# A nanobody against an archaeal lipoyl synthase

Target, an archaeal lipoyl synthase or a portion of it: MIAGEVCTRGCRFCAVGTVRTPPDLDPEEPRELADAVKRMGLSYAVITVVNRDDLSDGGASHYKECIQRVSETNPGVGLELLCSDLDGNLDSLEMLLEGLPLKVFAHNVECVPRLDSVVRDPRASFEQSLKILRYAKEIRPDLMTKTSLMVGLGETDEEISEAMAMVREAGVDMITLGQYLQPSIRHLPIDRFPEPESFADWDGTARGLGFRAVASGPLVRSSYRAGLLWEEAMGGEPVVTRDSTGSAVSHIFSAERATSAKVENP

Starting nanobody: QVQLQESGGGLVQPGGSLRLSCAASGFTFSKNPMRWYRQAPGEEREFVAFISLSGRFKNYADSVKGRFTISRDNGKNTLYLQMNSLKPEDTAVYFCVADQQGFNLSWGQGTQVTVSS

Computed backbone of the complex, before any changes:
Amino acid sequence: MIAGEVCTRGCRFCAVGTVRTPPDLDPEEPRELADAVKRMGLSYAVITVVNRDDLSDGGASHYKECIQRVSETNPGVGLELLCSDLDGNLDSLEMLLEGLPLKVFAHNVECVPRLDSVVRDPRASFEQSLKILRYAKEIRPDLMTKTSLMVGLGETDEEISEAMAMVREAGVDMITLGQYLQPSIRHLPIDRFPEPESFADWDGTARGLGFRAVASGPLVRSSYRAGLLWEEAMGGEPVVTRDSTGSAVSHIFSAERATSAKVENP
Amino acid sequence: QVQLQESGGGLVQPGGSLRLSCAASGFTFSKNPMRWYRQAPGEEREFVAFISLSGRFKNYADSVKGRFTISRDNGKNTLYLQMNSLKPEDTAVYFCVADQQGFNLSWGQGTQVTVSS
């Protein structure tokens, strides 16, 4: 959603364009984002970013301004940030999260550790992603922390279970699992399409590990029913697959509008 | 090799104060969060306080909130614990702990604090 149309990383699963030197940040983006959330009348919003390794703080100050402005303009709206790994910079993470009005801090591990070098940009790793998630929980224990795994990239079932255990041990509260869908023929091929029963088994495994909220299914994305998932983590009703007729869709913006923002320099 | 050396422990009367220090070396101090733990005889180690790598965030065990203050000086690679209004139940060996990224904790040797009535 924010910090530009292009990413400084070339992950092999991601449809976002890659450059080494992206355009400057848009100083109007905080206001524009806040106004967009207001126009949609959302009760819960998921805000996403691209990687900005070209910025000294990875974009953290800009993300903070965006979230603060959305919160100020939209009192009572629940906010979730799907953040980059900030190039592992824990000082940038501290600056970002200090006083930040979030319900959920999310960062995706994307794949099992063995597949880091195949799936992710060389600057990304499962270990670095867990470092960010663990630290976010340590400095802001009031926040729910969340990650996502894609399935069908060449992993085994045992590796999925092991990765979930590692994620849970890092203190992550919420997890989603979904089918990898190939963005174009230039991206990684799909290794498998697990049966719905496999996703149900992973749901049970994750809950047995102590995740406070779980969404597991072929169409699940990291933003899938995010407000309801946060409510589940806080002790509410478990998220279940529902039809699209509205009993749980007050956060449509958060689900479909949570992708990286496109920003033009003024 | 990580080295953590605590100092400043001793004997103090109830209601008194002590300031513990921990000199750190063998790692990049300013890039690691720090903690104090304590262990009374026959007890398991107990969390006391946490400080983030920049000092922006601090957390305390309920038993010490309002009485203890954790701080750090990244220029001197030193962690501190100011302990005020000490009680007999604060009697323990106090440990400086470094989180070495990736779930590894490094422990100092500890310093004895004794609060006797």

The site is largely helical. On the target, the nonpolar surfaces of Leu90, Leu130, Tyr135 and Ile139 lie among charged residues, including Asp91, Glu94, Glu98, Arg134 and Glu138. Both chains are numbered sequentially, without an antibody numbering scheme.

All structures and binding effects here are computed, not observed. Each trial mutates the reference, the best binder so far, beginning with the starting nanobody. Because mutations arrive together, explanations for individual residues are inferences.

## Trial 1: L53V+S54A+F57L

In the binder's CDR2, Leu53 packs against target Leu90 and Tyr135, Ser54 hydrogen-bonds to target Glu94, and Phe57 covers target Ile139. Assuming the binder acquires L53V+S54A+F57L, the predicted complex is far less stable. No reliable pose emerges, so new contacts cannot be described. Shrinking all three side chains plausibly removes too much packing, along with a hydrogen-bonding hydroxyl.

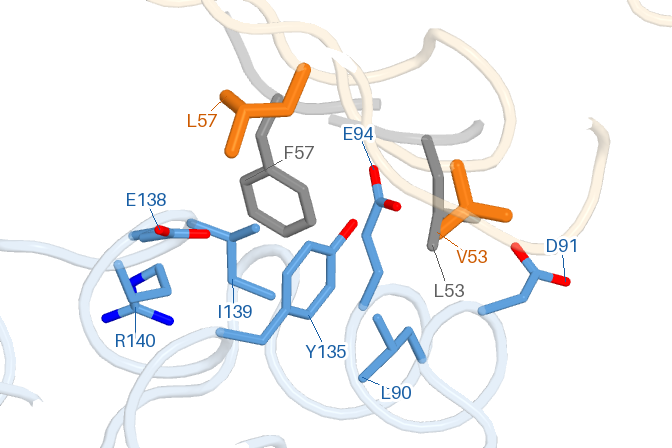
L53V and F57L near target Leu90, Glu94, Tyr135 and Ile139, with old side chains gray, new ones orange and target residues blue. Throughout, dashed lines are the polar contacts of just the one model drawn; a bond that most other predictions lack is treated as absent in the text.

## Trial 2: G102V+L105D

Neither Gly102 nor Leu105, both in CDR3, makes lasting contact with the target. If the binder undergoes G102V+L105D, its complex is expected to form more readily. Val102 packs against target Leu130, Ala170 and their neighbors, with backbone hydrogen bonds to Glu127 and Arg134. Asp105 forms a salt bridge with target Arg134. Two idle positions now complement the surface, which probably explains the gain. This design becomes the reference.

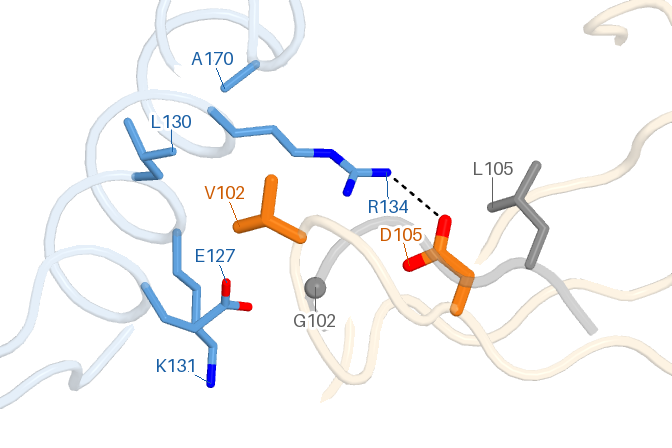
G102V and L105D beside target Glu127, Leu130, Arg134 and Ala170.

## Trial 3: V102Y+F103L

Binder Val102 lies against target Leu130 and Ala170, while Phe103 contacts target Leu130, Met166 and Glu169. When the binder is modified through V102Y+F103L, its predicted affinity falls. Tyr102 touches only target Glu127, and Leu103 finds no stable partner. CDR3 appears to lose its nonpolar foothold, and the reference stands.

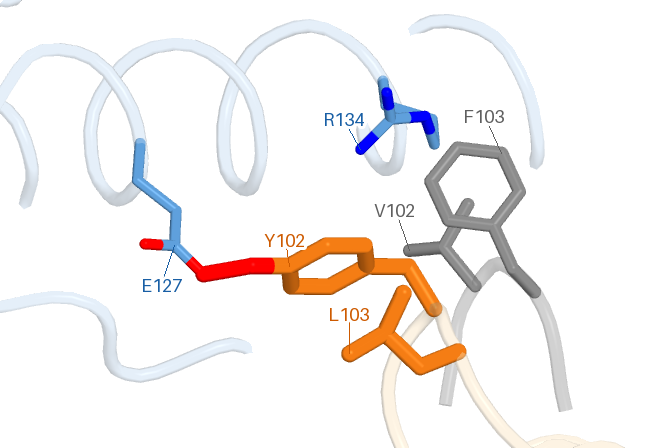
V102Y and F103L near target Glu127 and Arg134, with the old binder superimposed on the new pose.

## Trial 4: F57Y+D99E

Binder Phe57 rests on target Glu94, Glu98 and Ile139. In CDR3, Asp99 pairs with target Arg134 but lies near the like-charged Glu138. Under F57Y+D99E, computed affinity moves upward. Tyr57 retains Glu94 and Ile139, with no new hydrogen bond evident. Glu99 keeps the salt bridge and also packs against Arg134, so its extra methylene may help, although Glu138 remains close. Both mutations enter the reference.

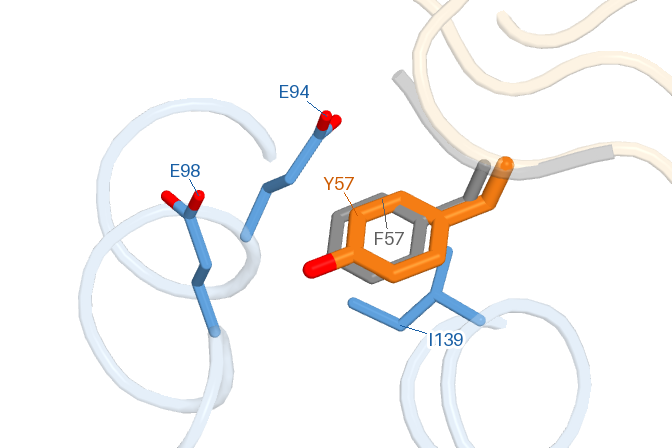
F57Y beside target Glu94, Glu98 and Ile139.

## Trial 5: Y57M+V102Y

Binder Tyr57 contacts target Glu94 and Ile139, and Val102 lies along target Glu127, Leu130, Lys131 and Arg134. Y57M+V102Y renders the binder less potent at binding in the model. Met57 shifts toward target Glu98 and Arg140, while Tyr102 keeps only Glu127 and loses the backbone hydrogen bonds. The ring may be too bulky for the space valine occupies. Neither mutation is kept.

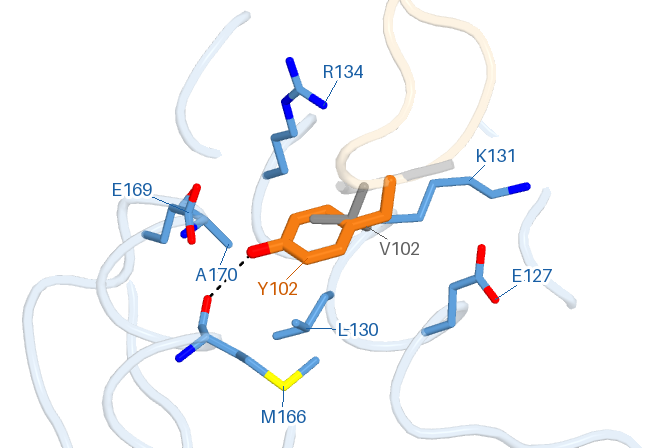
V102Y amid target Glu127, Leu130, Arg134 and Ala170.

## Trial 6: L53I+Q101G+F103R

Binder Leu53 packs against target Leu90, Asp91 and Tyr135. Gln101 grazes target Glu127 and Arg134, and Phe103 sits on target Leu130, Met166 and Glu169. With L53I+Q101G+F103R, the complex is predicted to be more stable. Ile53 and Gly101 reproduce their predecessors' contacts. Arg103 keeps Met166 and forms salt bridges with target Glu162 and Glu169, while binder Val102 settles against Glu169 and Ala170. A long cation suits this acidic patch and is the likeliest contributor. All three mutations carry forward.

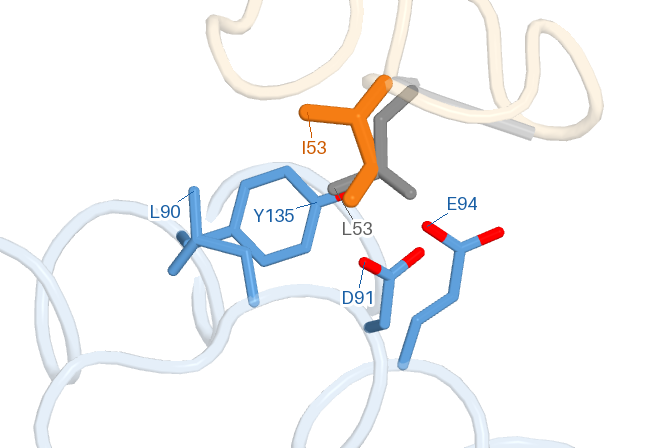
L53I beside target Leu90, Asp91, Glu94 and Tyr135.

## Trial 7: P33F+Y57K+E99V

Pro33, in the binder's CDR1, touches target Leu90 and Tyr135. Tyr57 contacts target Glu94 and Ile139, and Glu99 pairs with target Arg134. If the binder undergoes P33F+Y57K+E99V, its complex is expected to form much less readily. Phe33 adds contact with Arg134, but Lys57 retains only Ile139 and Val99 cannot form the salt bridge. Lost charge pairing and the removal of proline's backbone restraint may both matter. The reference is unchanged.

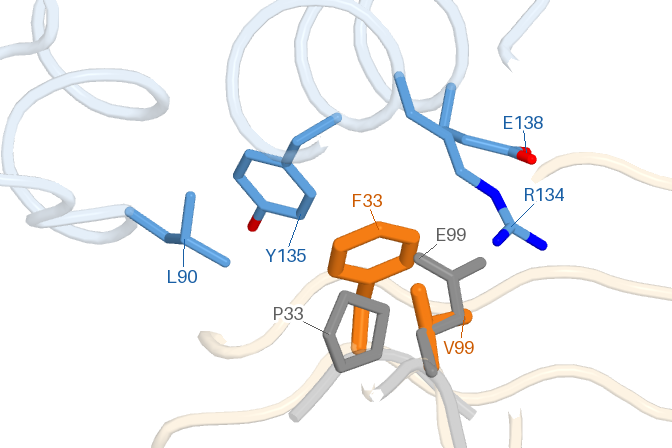
P33F and E99V near target Leu90, Arg134, Tyr135 and Glu138.

## Trial 8: Y57L+V102Y

Binder Tyr57 lies over target Glu94 and Ile139, while Val102 fits against target Leu130, Glu169 and Ala170. Modified through Y57L+V102Y, the binder shows a fall in computed affinity. Leu57 preserves the old contacts and adds target Glu98. Tyr102 reaches target Glu127, Leu130 and Met166 but leaves Glu169 and Ala170, and binder Arg103 loses Glu162 and Met166. The ring seems to unsettle its neighbor, and the pair is discarded.

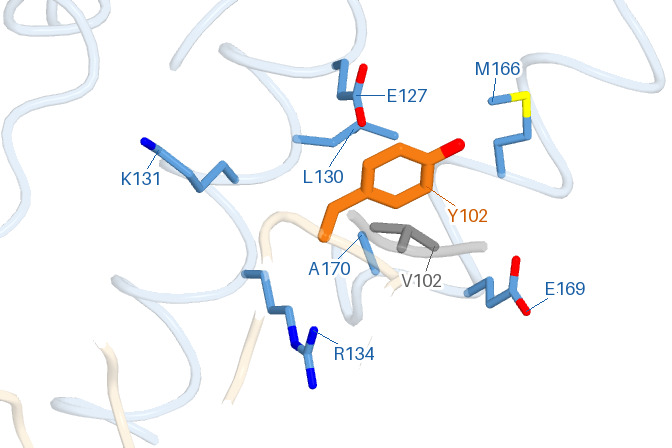
V102Y among target Leu130, Met166, Glu169 and Ala170.

## Trial 9: P33Y+V102I

Binder Pro33 meets target Leu90 and Tyr135, and Val102 meets target Leu130, Glu169 and Ala170. Under P33Y+V102I, predicted affinity moves sharply downward. Tyr33 keeps proline's partners, but Ile102 retains only Leu130, and binder Asp105 loses its salt bridge to target Arg134. Added bulk at either position could displace CDR3. The reference stays.

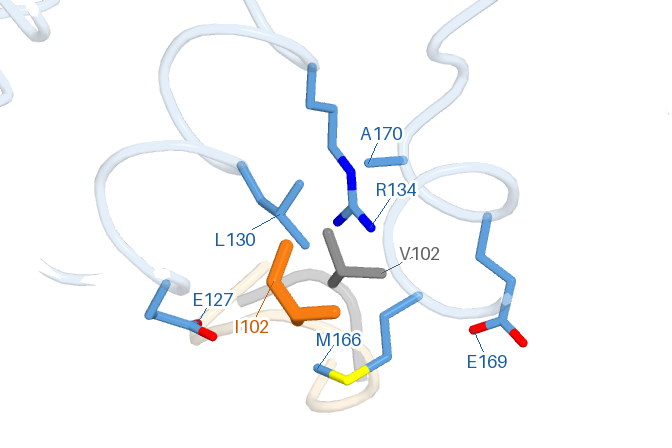
V102I near target Leu130, Arg134, Glu169 and Ala170.

## Trial 10: Y57R+D105L

Binder Tyr57 packs against target Glu94 and Ile139, and Asp105 pairs with target Arg134. Y57R+D105L renders the binder far less potent in predicted binding. Arg57 contacts target Ile139 and Pro141 without forming a salt bridge to the nearby glutamates. Restored Leu105 again has no lasting partner. A charge pair is probably lost without compensation, and neither mutation is retained.

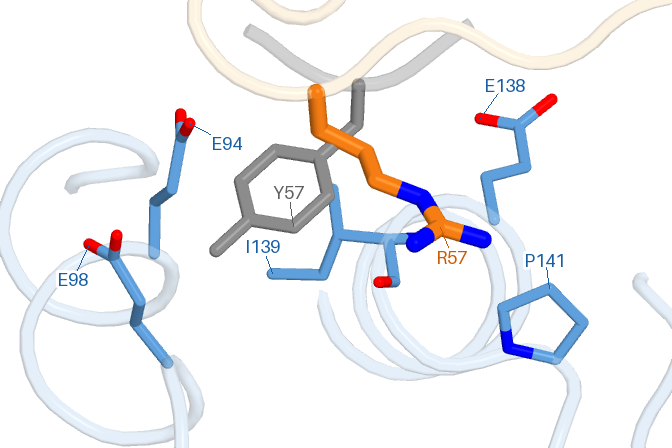
Y57R near target Glu94, Glu98, Ile139 and Pro141.

## Trial 11: F50S+S54Y+D105Q

Phe50, in the binder's CDR2, covers target Tyr135, Glu138 and Ile139. Ser54 hydrogen-bonds to target Glu94, and Asp105 pairs with target Arg134. Assuming the binder acquires F50S+S54Y+D105Q, the modelled complex is much less stable. Ser50 only brushes Glu138, and Gln105 only brushes Arg134. Tyr54 finds a hydrogen bond to target Asp91, apparently too little to offset the lost packing and charge. The reference holds.

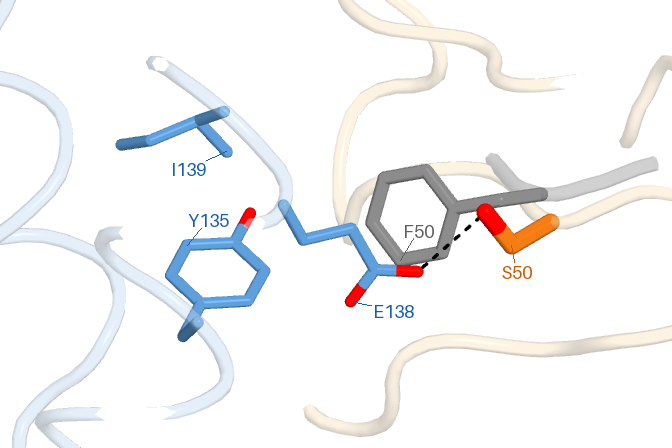
F50S beside target Tyr135, Glu138 and Ile139.

## Trial 12: P33I+I53K

Binder Pro33 and Ile53 both rest on target Leu90 and Tyr135. If the binder undergoes P33I+I53K, its complex is predicted to form far less readily, and the pair is dropped. No dependable pose is available to explain why. Despite the acids nearby, lysine may place a charge where nonpolar packing is needed, and the loss of proline may alter CDR1.

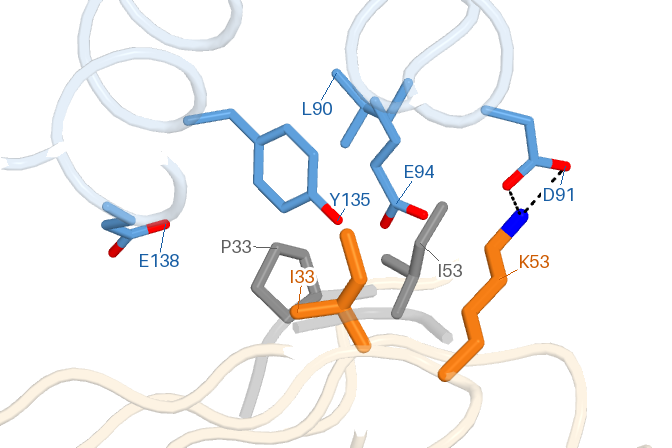
I53K and P33I near target Leu90, Asp91, Glu94 and Tyr135.

## Trial 13: R56T+D105N

Arg56, in the binder's CDR2, forms salt bridges with target Glu94 and Glu98, while Asp105 pairs with target Arg134. Through R56T+D105N, the binder's computed affinity falls steeply. Thr56 scarcely reaches Glu94, and Asn105 makes no persistent contact. Asparagine is nearly the shape of aspartate, so its disengagement suggests that charge holds this position in place. The reference keeps both charged residues.

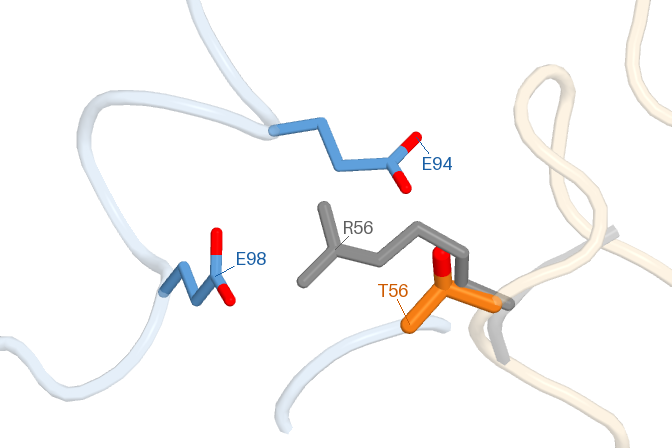
R56T beside target Glu94 and Glu98.

## Trial 14: F50Y+G101A

Binder Phe50 packs against target Tyr135, Glu138 and Ile139, and Gly101 lightly touches target Glu127 and Arg134. Under F50Y+G101A, predicted affinity hardly moves. Tyr50 hydrogen-bonds to Glu138 but leaves Tyr135 and Ile139, and Ala101 packs against Glu127. Binder Asn59 loses its hydrogen bond to the Glu138 backbone. Gains and losses seem to balance, so the reference remains.

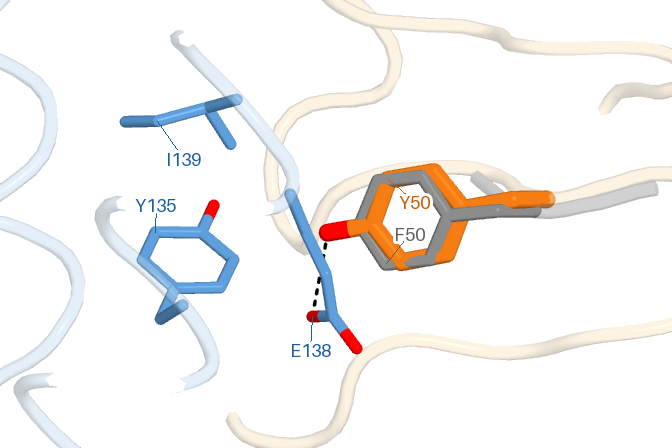
F50Y beside target Tyr135, Glu138 and Ile139.

## Trial 15: F50I+Y57W

Binder Phe50 and Tyr57 share target Ile139, with Phe50 also covering Tyr135 and Glu138, and Tyr57 touching Glu94. F50I+Y57W renders the binder much less potent at binding in the model. Trp57 keeps tyrosine's partners, whereas Ile50 retains only Glu138 and binder Ser52 slips off Tyr135. Since Tyr50 also gives up Tyr135 and Ile139, those contacts alone cannot explain the drop; the missing ring at 50 or tryptophan's bulk may contribute. The pair is set aside.

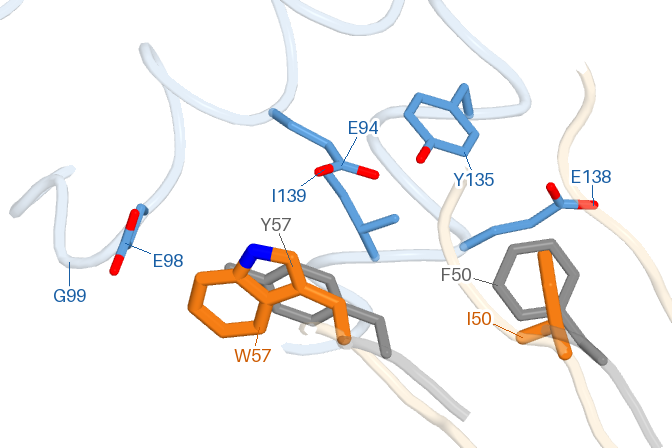
Y57W and F50I near target Glu94, Tyr135, Glu138 and Ile139.

## Trial 16: G101N+V102L

Binder Gly101 skims target Glu127 and Arg134, and Val102 packs against target Leu130, Glu169 and Ala170. With G101N+V102L, the predicted complex is far less stable. Asn101 contacts Glu127, Leu102 trades Glu169 and Ala170 for Arg134, and binder Arg103 loses its salt bridge to target Glu162. Larger side chains again appear to disturb the seating of CDR3, and the reference stands.

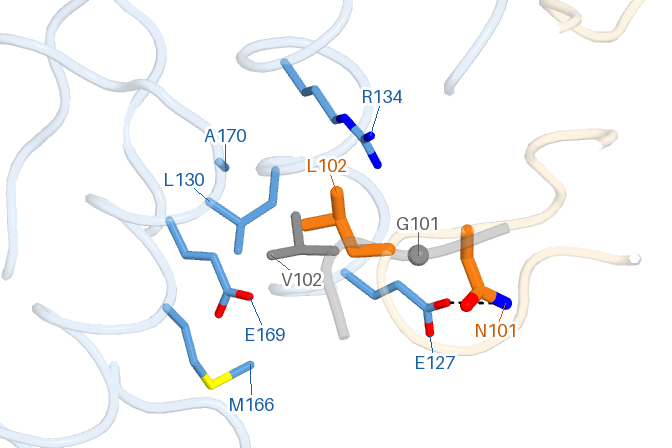
V102L and G101N among target Glu127, Leu130, Arg134 and Ala170.

## What the target asks of a binder

The best design comes from trial 6 and carries L53I+F57Y+D99E+Q101G+G102V+F103R+L105D. It is predicted to bind far better than the starting nanobody, with a confidently modelled interface.

Final nanobody: QVQLQESGGGLVQPGGSLRLSCAASGFTFSKNPMRWYRQAPGEEREFVAFISISGRYKNYADSVKGRFTISRDNGKNTLYLQMNSLKPEDTAVYFCVAEQGVRNDSWGQGTQVTVSS

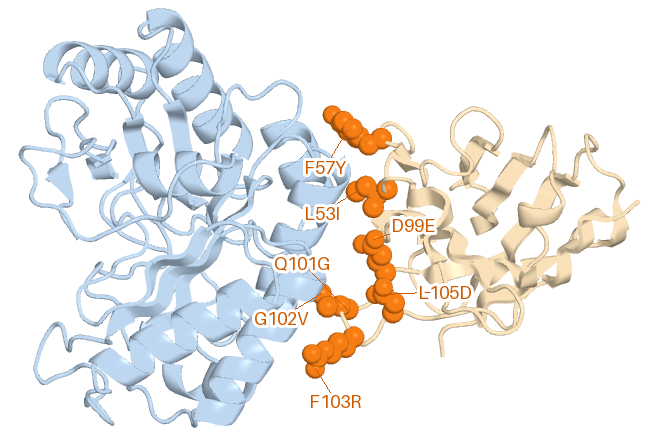
The final complex, with the target pale blue, the binder pale orange and side chains that differ from the start shown as orange spheres.

The predictions favor compact nonpolar residues, binder Pro33 and Ile53, against target Leu90 and Tyr135, and aromatic residues, Phe50 and Tyr57, around target Ile139. Tyrosine at 50 appears tolerable. In CDR3 they favor a small residue at 101 and valine at 102, against target Leu130 and Ala170.

Around this packing, they favor matched charges: binder Arg56 facing target Glu94 and Glu98, binder Arg103 facing target Glu162 and Glu169, and binder Glu99 and Asp105 facing target Arg134. Binder Ser54 adds a hydrogen bond to target Glu94.

They disfavor designs that replace Pro33, enlarge Val102, remove the ring at 50 or 57, or neutralize position 56, 99 or 105, although none of these changes is tested alone. Positive charge needs careful placement even on this acidic surface: it finds partners at 56 and 103, but forms no salt bridge at 57.